The target is a leucine-rich repeat domain-containing protein from an unclassified Streptomyces.

Target sequence: MLDLRGRSLPLGPVLADWTSLRDLVLRGTHAPWSLDGFAPGVALNSVNLYSVTPEDAGPVGLSRHRRLRSVSLGECWAPRHPGEWQELAPLTELAELAVTGSALRLAPDGLCMPSVEELHVPRAFDGGLDLARRLPAIFPRLRVLSGDFDEAAVRALLPSHIKVIRS

Starting minibinder: MKDFEIRLKGDDKDYRPIEVEYGYIKAEYNYNKNKIIIENEPKYDKEELTDDEILEILKEQLKIIKEKKKEIDEELKKKK

Folding the sequences together gives this model.
């Protein structure tokens, strides 16, 4: 059994010399990643986390990367409070997002992320049909919804212009 | 001195990632995409590393990758 207490992986200082970096993929188990401390000129386009348990993962410092177009947190982000969405809400250029149904259930009232066009939900929608009905209000430009869910049931709840893909 | 394993992967059509591995810590750079992949996947049969040790290993791996990238850049200039 690994002892994971106190694990923290701040990546800004480690990547200080990589000022042209565009895309970052983090794989690992039980590791809290921090995206603080990057050099001022770095304009990340995408951040992908996977193979990390939700209890150890977090998008600390993610909101500082305002040029992000694609963020995949999937099961690596397990927010407990609506305010934790503050790491994502400021990303006004974000076009692609992957988060869990549990994270979406915690989206604060009035959250609107109008740049997001593609949403991937890697765990099944288990929060009932009312969650699916909320998605167009949160993501008014949503065009693609994908994930591991009951495709037919979800299609019945969404506007017809939204493409629903089981993946 | 750590025994880093260094690999240039791929074939001629898509220039190769530079990969540096030390135990279960791996860093990879995709030269054509300005993309970095970092893996930290501890195994039950390996001595556990502290967060500081992991970050020091990553820092050294990324330094090695930077030097390899520089060598490749210089080689490409000579072919012009």
């Amino acid at each position: 059994m690994l002892d994971l207490r106190g694990r923290s992986l701040p990546l800004g200082p480690v990547l200080a010399d990589w000022t042209s970096l565009r895309d970052l993929v983090l794989r690992g188990t039980h590791a809290p990643w921090s995206l603080d401390g990057f050099a001022p000129g770095v304009a990340l386009n995408s951040v992908n986390l996977y193979s990390v348990t939700p209890e150890d993962a977090g998008p600390v410092g993610l909101s500082r990367h305002r040029r992000l177009r694609s963020v995949s947190l999937g099961e690596c982000w397990a927010p407990r409070h609506p305010g934790e969405w503050q790491e994502l809400a400021p990303l006004t250029e974000l076009a692609e997002l992957a988060v869990t149904g549990s994270a979406l259930r915690l989206a604060p009232d009035g959250l609107c992320m109008p740049s997001v066009e593609e949403l991937h939900v890697p765990r099944a929608f288990d929060g009932g049909l009312d969650l699916a009905r909320r998605l167009p209000a949160i993501f008014p430009r949503l065009r693609v919804l994908s994930g591991d869910f009951d495709e037919a049931a979800v299609r019945a709840l969404l506007p017809s212009h939204i493409k629903v893909i089981r993946s | 001195m750590k025994d880093f394993e260094i690999r240039l992967k791929g074939d001629d059509k898509d220039y190769r990632p530079i990969e540096v591995e030390y135990g279960y810590i791996k860093a990879e750079y995709n030269y054509n995409k300005n993309k970095i992949i970092i893996e930290n996947e501890p195994k039950y049969d390996k001595e556990e590393l502290t967060d500081d040790e992991i970050l020091e290993i990553l820092k050294e791996q990324l330094k090695i990758i930077k030097e390899k990238k520089k060598e490749i850049d210089e080689e490409l200039k000579k072919k012009k």

All structures and effects on binding described here come from computation, not from experiment.

Introducing N to I at position 40 and L to V at position 62 gives a predicted improvement in binding. On the binder's fourth strand, I40 retains the backbone hydrogen bonds to target R27 and T29 and adds nonpolar contact with W33. On its helix, the smaller V62 keeps target W18 but releases V14 and L15, while binder L58 picks up V14. The new W33 contact plausibly helps, although neither substitution is isolated. This mutant becomes the reference.

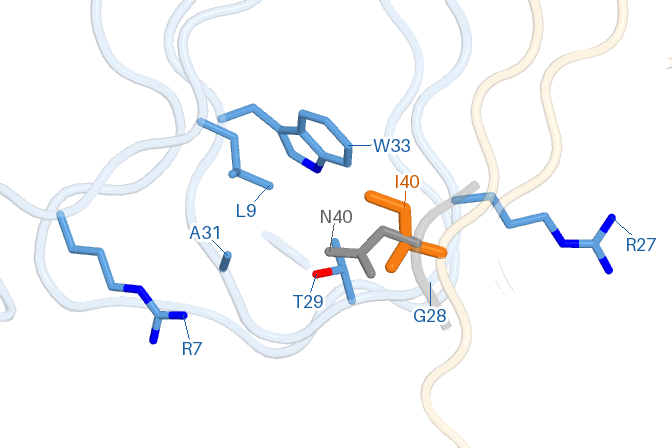
N to I at position 40 near target R27, T29 and W33, with the old side chain gray, the new one orange and target residues blue. The close-ups each come from a single predicted structure, whose polar contacts are dashed; some don't hold up in repeat predictions, and the text doesn't count them.

With N to D at position 34, D to Y at 45 and K to L at 66, the predicted association seems to hold. Binder D34 loses touch with target L21 but preserves the backbone bonds to R22 and D23. Binder L66 rests on target W18 as the lysine does, and loop position 45 makes no lasting contact. The reference stands.

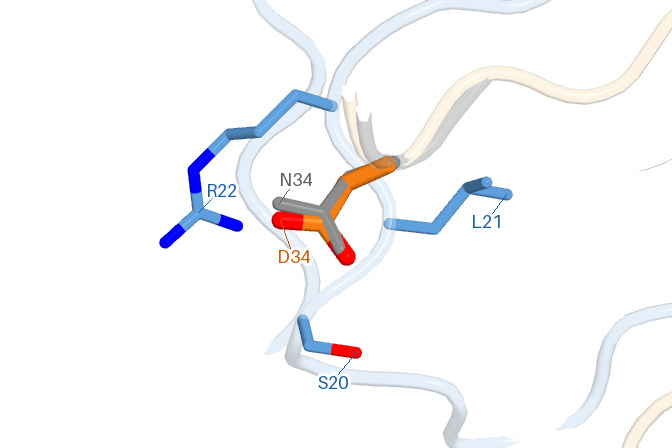
N to D at position 34, with target S20, L21 and R22.

The mutant combining K to P at position 13, I to L at 36 and E to D at 41 is computed to be beneficial. Binder loop residues P13 and D41 make no stable target contact. Strand residue L36 exchanges target L21 for L15 while keeping W18, L24 and its backbone bonds. Leucine may fit this hydrophobic patch better, though the loop substitutions could contribute. All three are carried into the new reference.

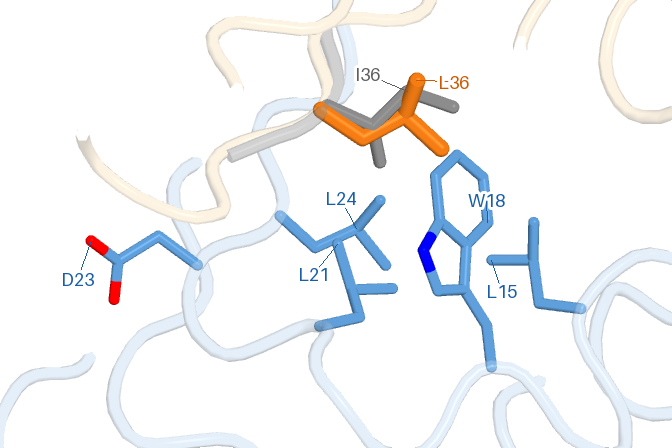
I to L at position 36, with target L15, W18, L21 and L24.

Substituting N to D at position 34, D to E at 51 and K to L at 66 weakens predicted binding. In the reference helix, D51 forms a salt bridge with target R7 and a hydrogen bond with H30, and K66 pairs with target D17. The longer E51 only grazes R7, and L66 has no charge to offer. Losing these polar links probably explains the decline.

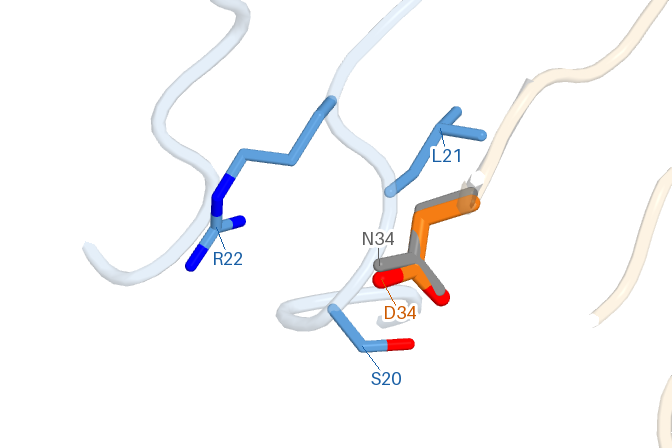
N to D at position 34, with target S20, L21 and R22.

In the model, D to N at position 3, N to D at 34 and D to Y at 45 leave the binder on par with the reference. Binder positions 3 and 45 lie in loops without sustained target contact. D34 reproduces the asparagine's contacts with target S20, R22 and D23, forming no salt bridge despite the nearby arginine. The reference is retained.

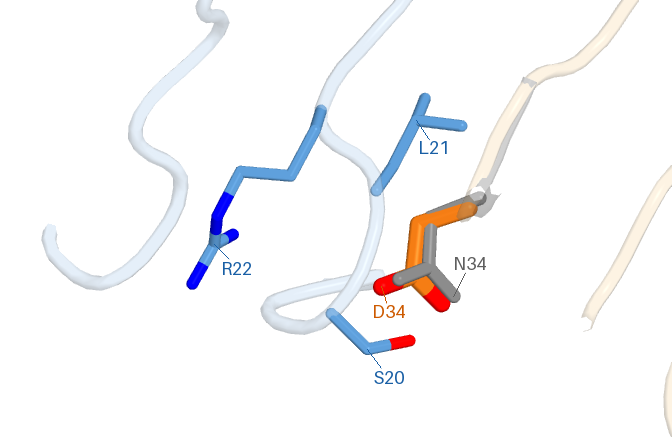
N to D at position 34 beside target S20, L21 and R22.

Introducing N to D at position 34 with E to F at 48 yields no shift in expected binding. Binder F48, like the glutamate it replaces, does not engage the target. Position 34 again keeps its backbone bonds, which suggests that they matter more than the choice between amide and acid. Neither substitution is kept.

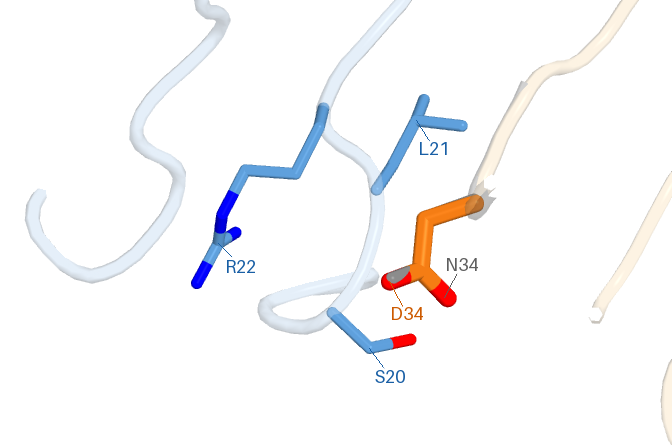
N to D at position 34 near target S20, L21 and R22.

With Y to F at position 29, E to K at 39 and D to E at 51, the modelled association seems to deteriorate. Binder F29, on the third strand, still meets target W18. However, K39 brings a positive charge close to target R27, and E51 keeps the R7 salt bridge but loses the bond to H30. Repulsion and the missing hydrogen bond are both credible causes.

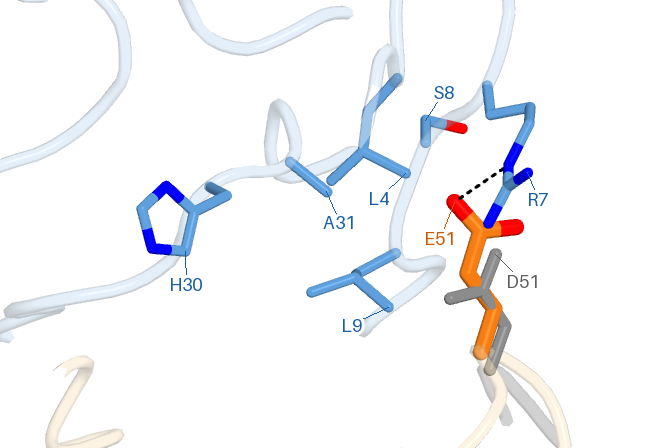
D to E at position 51, with target R7, L9 and H30.

The computed verdict on I to N at position 54 with V to Y at 62 is strongly detrimental. Binder position 54 only brushes target L9 either way. Y62 gains a hydrogen bond to target D17, but binder K66 loses its contact with W18. The bulky ring may crowd the helix against the target, although a polar N54 could also disturb the binder's own packing.

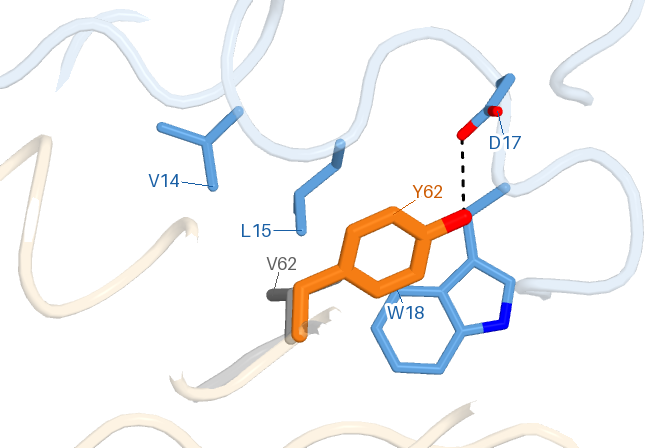
V to Y at position 62, with target V14, L15, D17 and W18.

Together, L to M at position 36, I to L at 37 and L to Q at 55 weaken predicted binding. Binder M36 no longer reaches target L15, while L37 keeps V25 and adds R27. On the helix, Q55 hydrogen-bonds to the backbone of target P10 but gives up L9. The new contacts apparently fail to compensate for the lost packing against leucines.

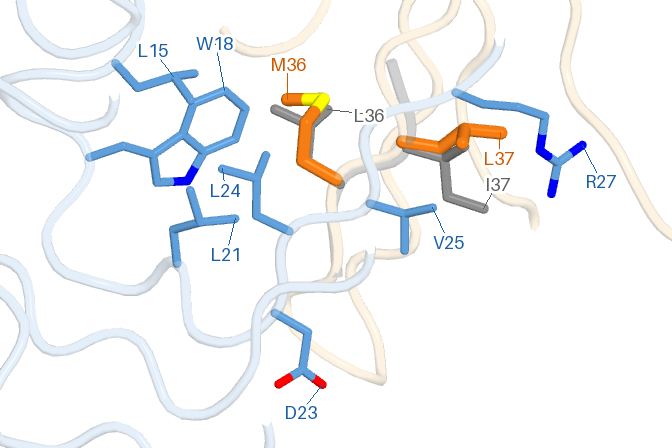
L to M at position 36 and I to L at 37, with target L15, W18, L24, V25 and R27.

Substituting Y to W at position 29 and I to E at 65 is predicted to make the binder far inferior to the reference. Both original residues lie against target W18, and the mutant yields no reliable binding arrangement, so its contacts cannot be interpreted. A larger ring and a charge beside this aromatic side chain could each be disruptive.

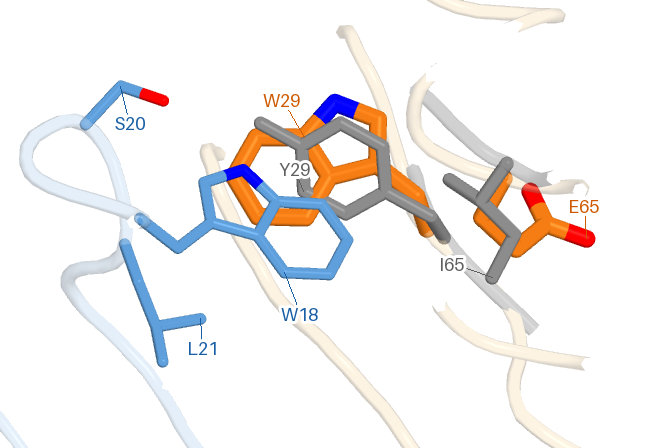
Y to W at position 29 and I to E at 65, with target W18, S20 and L21.

Introducing Y to R at position 29, K to R at 33 and I to Q at 40 brings a large decline in predicted binding. Binder Q40 keeps its backbone bond to target R27 but loses W33. R29 still touches target W18, yet binder I65 no longer does, and loop position 33 remains marginal. Poorer nonpolar cover of both target tryptophans is a likely explanation.

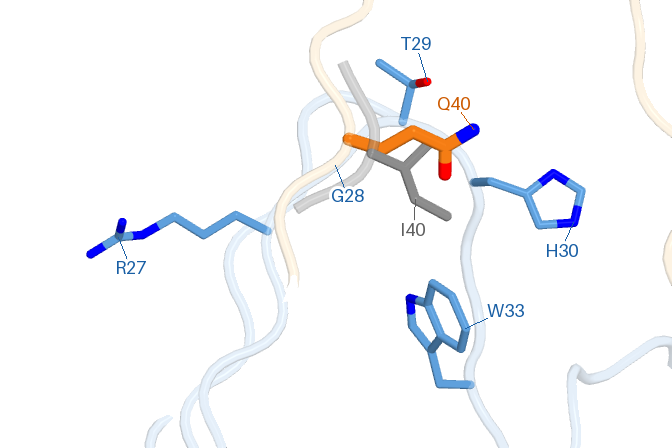
I to Q at position 40, with target R27, T29 and W33.

With L to Q at position 36, D to W at 51 and K to Y at 66, the computed association seems to deteriorate sharply. Polar Q36 loses target L15 and W18, and neighboring binder N34 detaches from S20 and R22. The aromatic residues at 51 and 66 touch the target but cannot form the salt bridges to its R7 and D17. Any of these losses may contribute.

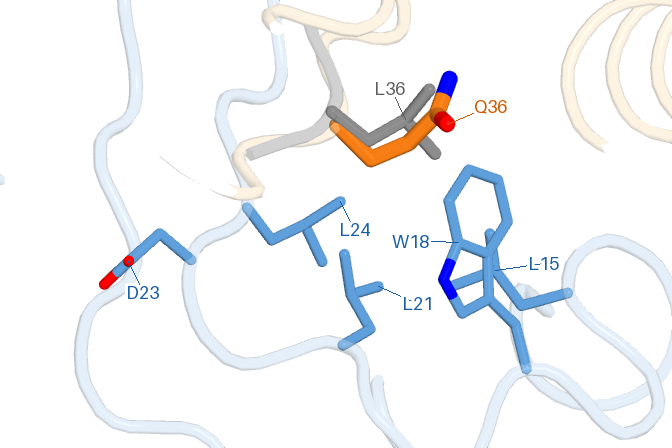
L to Q at position 36, with target L15, W18, L21 and L24.

The mutant with L to P at position 36, E to L at 39 and I to V at 54 is predicted to be detrimental. Proline lacks a backbone amide hydrogen, and binder P36 loses the bond to target V25 along with contact with L15, W18 and L24. The binder shifts, L39 meeting target V25 instead of R27, and V54 makes no lasting contact. Disrupted strand pairing is the probable cause.

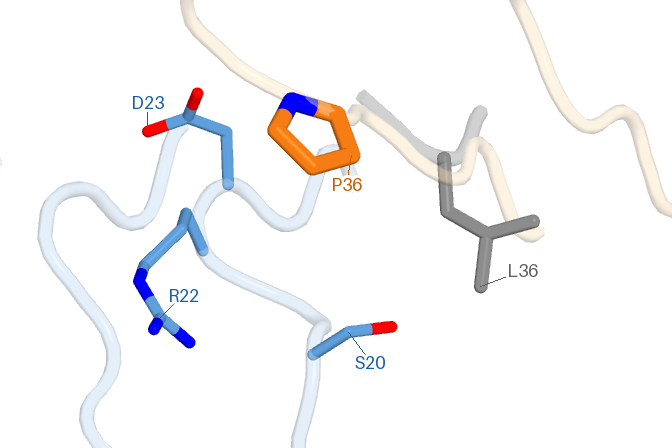
L to P at position 36 near target S20, R22 and D23, with the old binder laid onto the new pose.

Substituting Y to N at position 29, I to V at 37 and K to R at 66 weakens modelled binding. Binder R66 preserves the salt bridge to target D17 and also bonds to its backbone, while V37 still meets target V25. The small, polar N29 touches target W18, but binder I65 loses it. An aromatic residue at 29 may therefore help organize packing around W18.

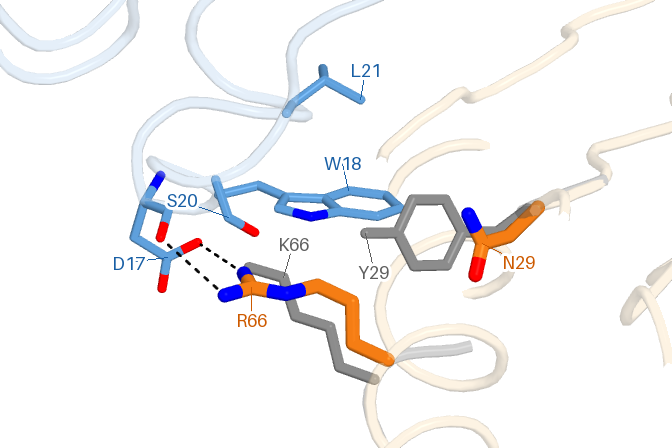
K to R at position 66 and Y to N at 29, with target D17 and W18.

N to D at position 34 with K to L at 66 makes the binder inferior to the reference in the prediction. D34 keeps its contacts, whereas L66 retains target W18 but forfeits the D17 salt bridge. Because D34 is tolerated in other mutants, position 66 is the likelier cause. This pair appeared harmless alongside Y45 in the earlier reference, perhaps because K66 had no salt bridge to lose there.

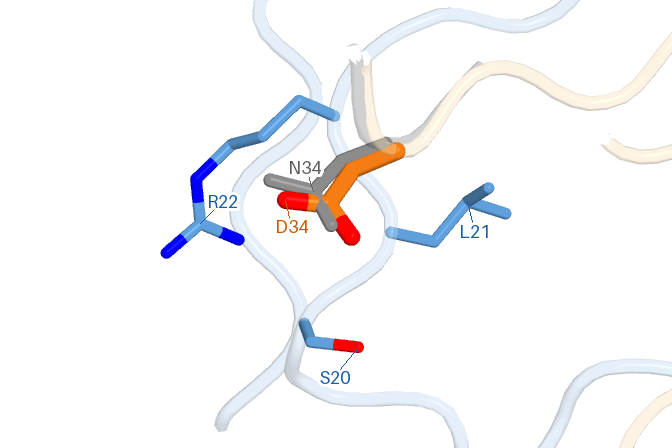
N to D at position 34, shown with target S20, L21 and R22.

Introducing I to M at position 54 and K to H at 66 produces no appreciable shift in predicted binding. Binder M54 settles against target L9, which the isoleucine only skims, while H66 keeps W18 without the D17 salt bridge. The two effects may cancel, or histidine may be better tolerated than leucine. The reference is unchanged.

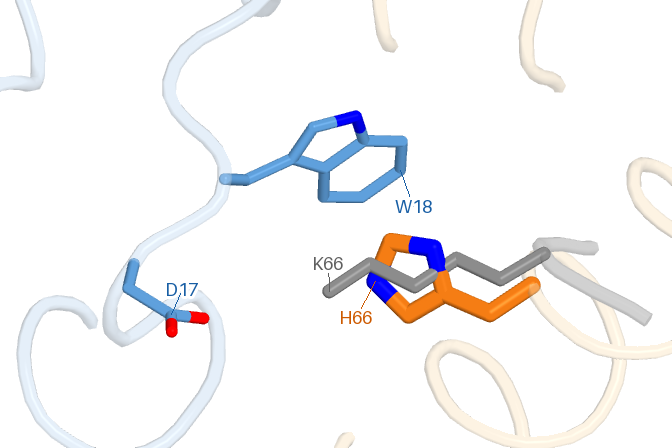
K to H at position 66, with target D17 and W18.

The best design overall is thus the third mutant, which carries P13, L36, I40, D41 and V62. It has a confidently modelled interface and is predicted to bind better than the starting design.

Final sequence: MKDFEIRLKGDDPDYRPIEVEYGYIKAEYNYNKNKLIIEIDPKYDKEELTDDEILEILKEQVKIIKEKKKEIDEELKKKK

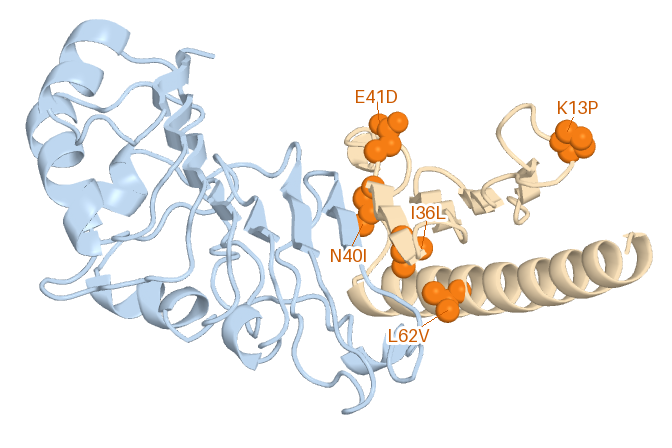
The final complex, with the target pale blue, the binder pale orange and side chains that differ from the start as orange spheres.

The predictions favor a binder whose strand, from position 34 to 40, pairs through its backbone with target residues R22 to R27. Along it, leucine at 36 suits target L15, W18 and L24, and isoleucines at 38 and 40 cover W33. Target W18 appears to want an aromatic residue at binder position 29, a compact nonpolar one at 62 and an aliphatic one at 65, while L55 covers target L9 and P10. Among charged residues, the predictions favor aspartate at 51 for target R7 and H30, and lysine at 66 for D17, although that salt bridge is not always needed.

Since substitutions were tested in groups, these preferences remain inferences. They argue against proline in the pairing strand, positive charge at 39 beside target R27, a bulky ring at 62, and polar replacements at 29, 36, 40, 55 and 65.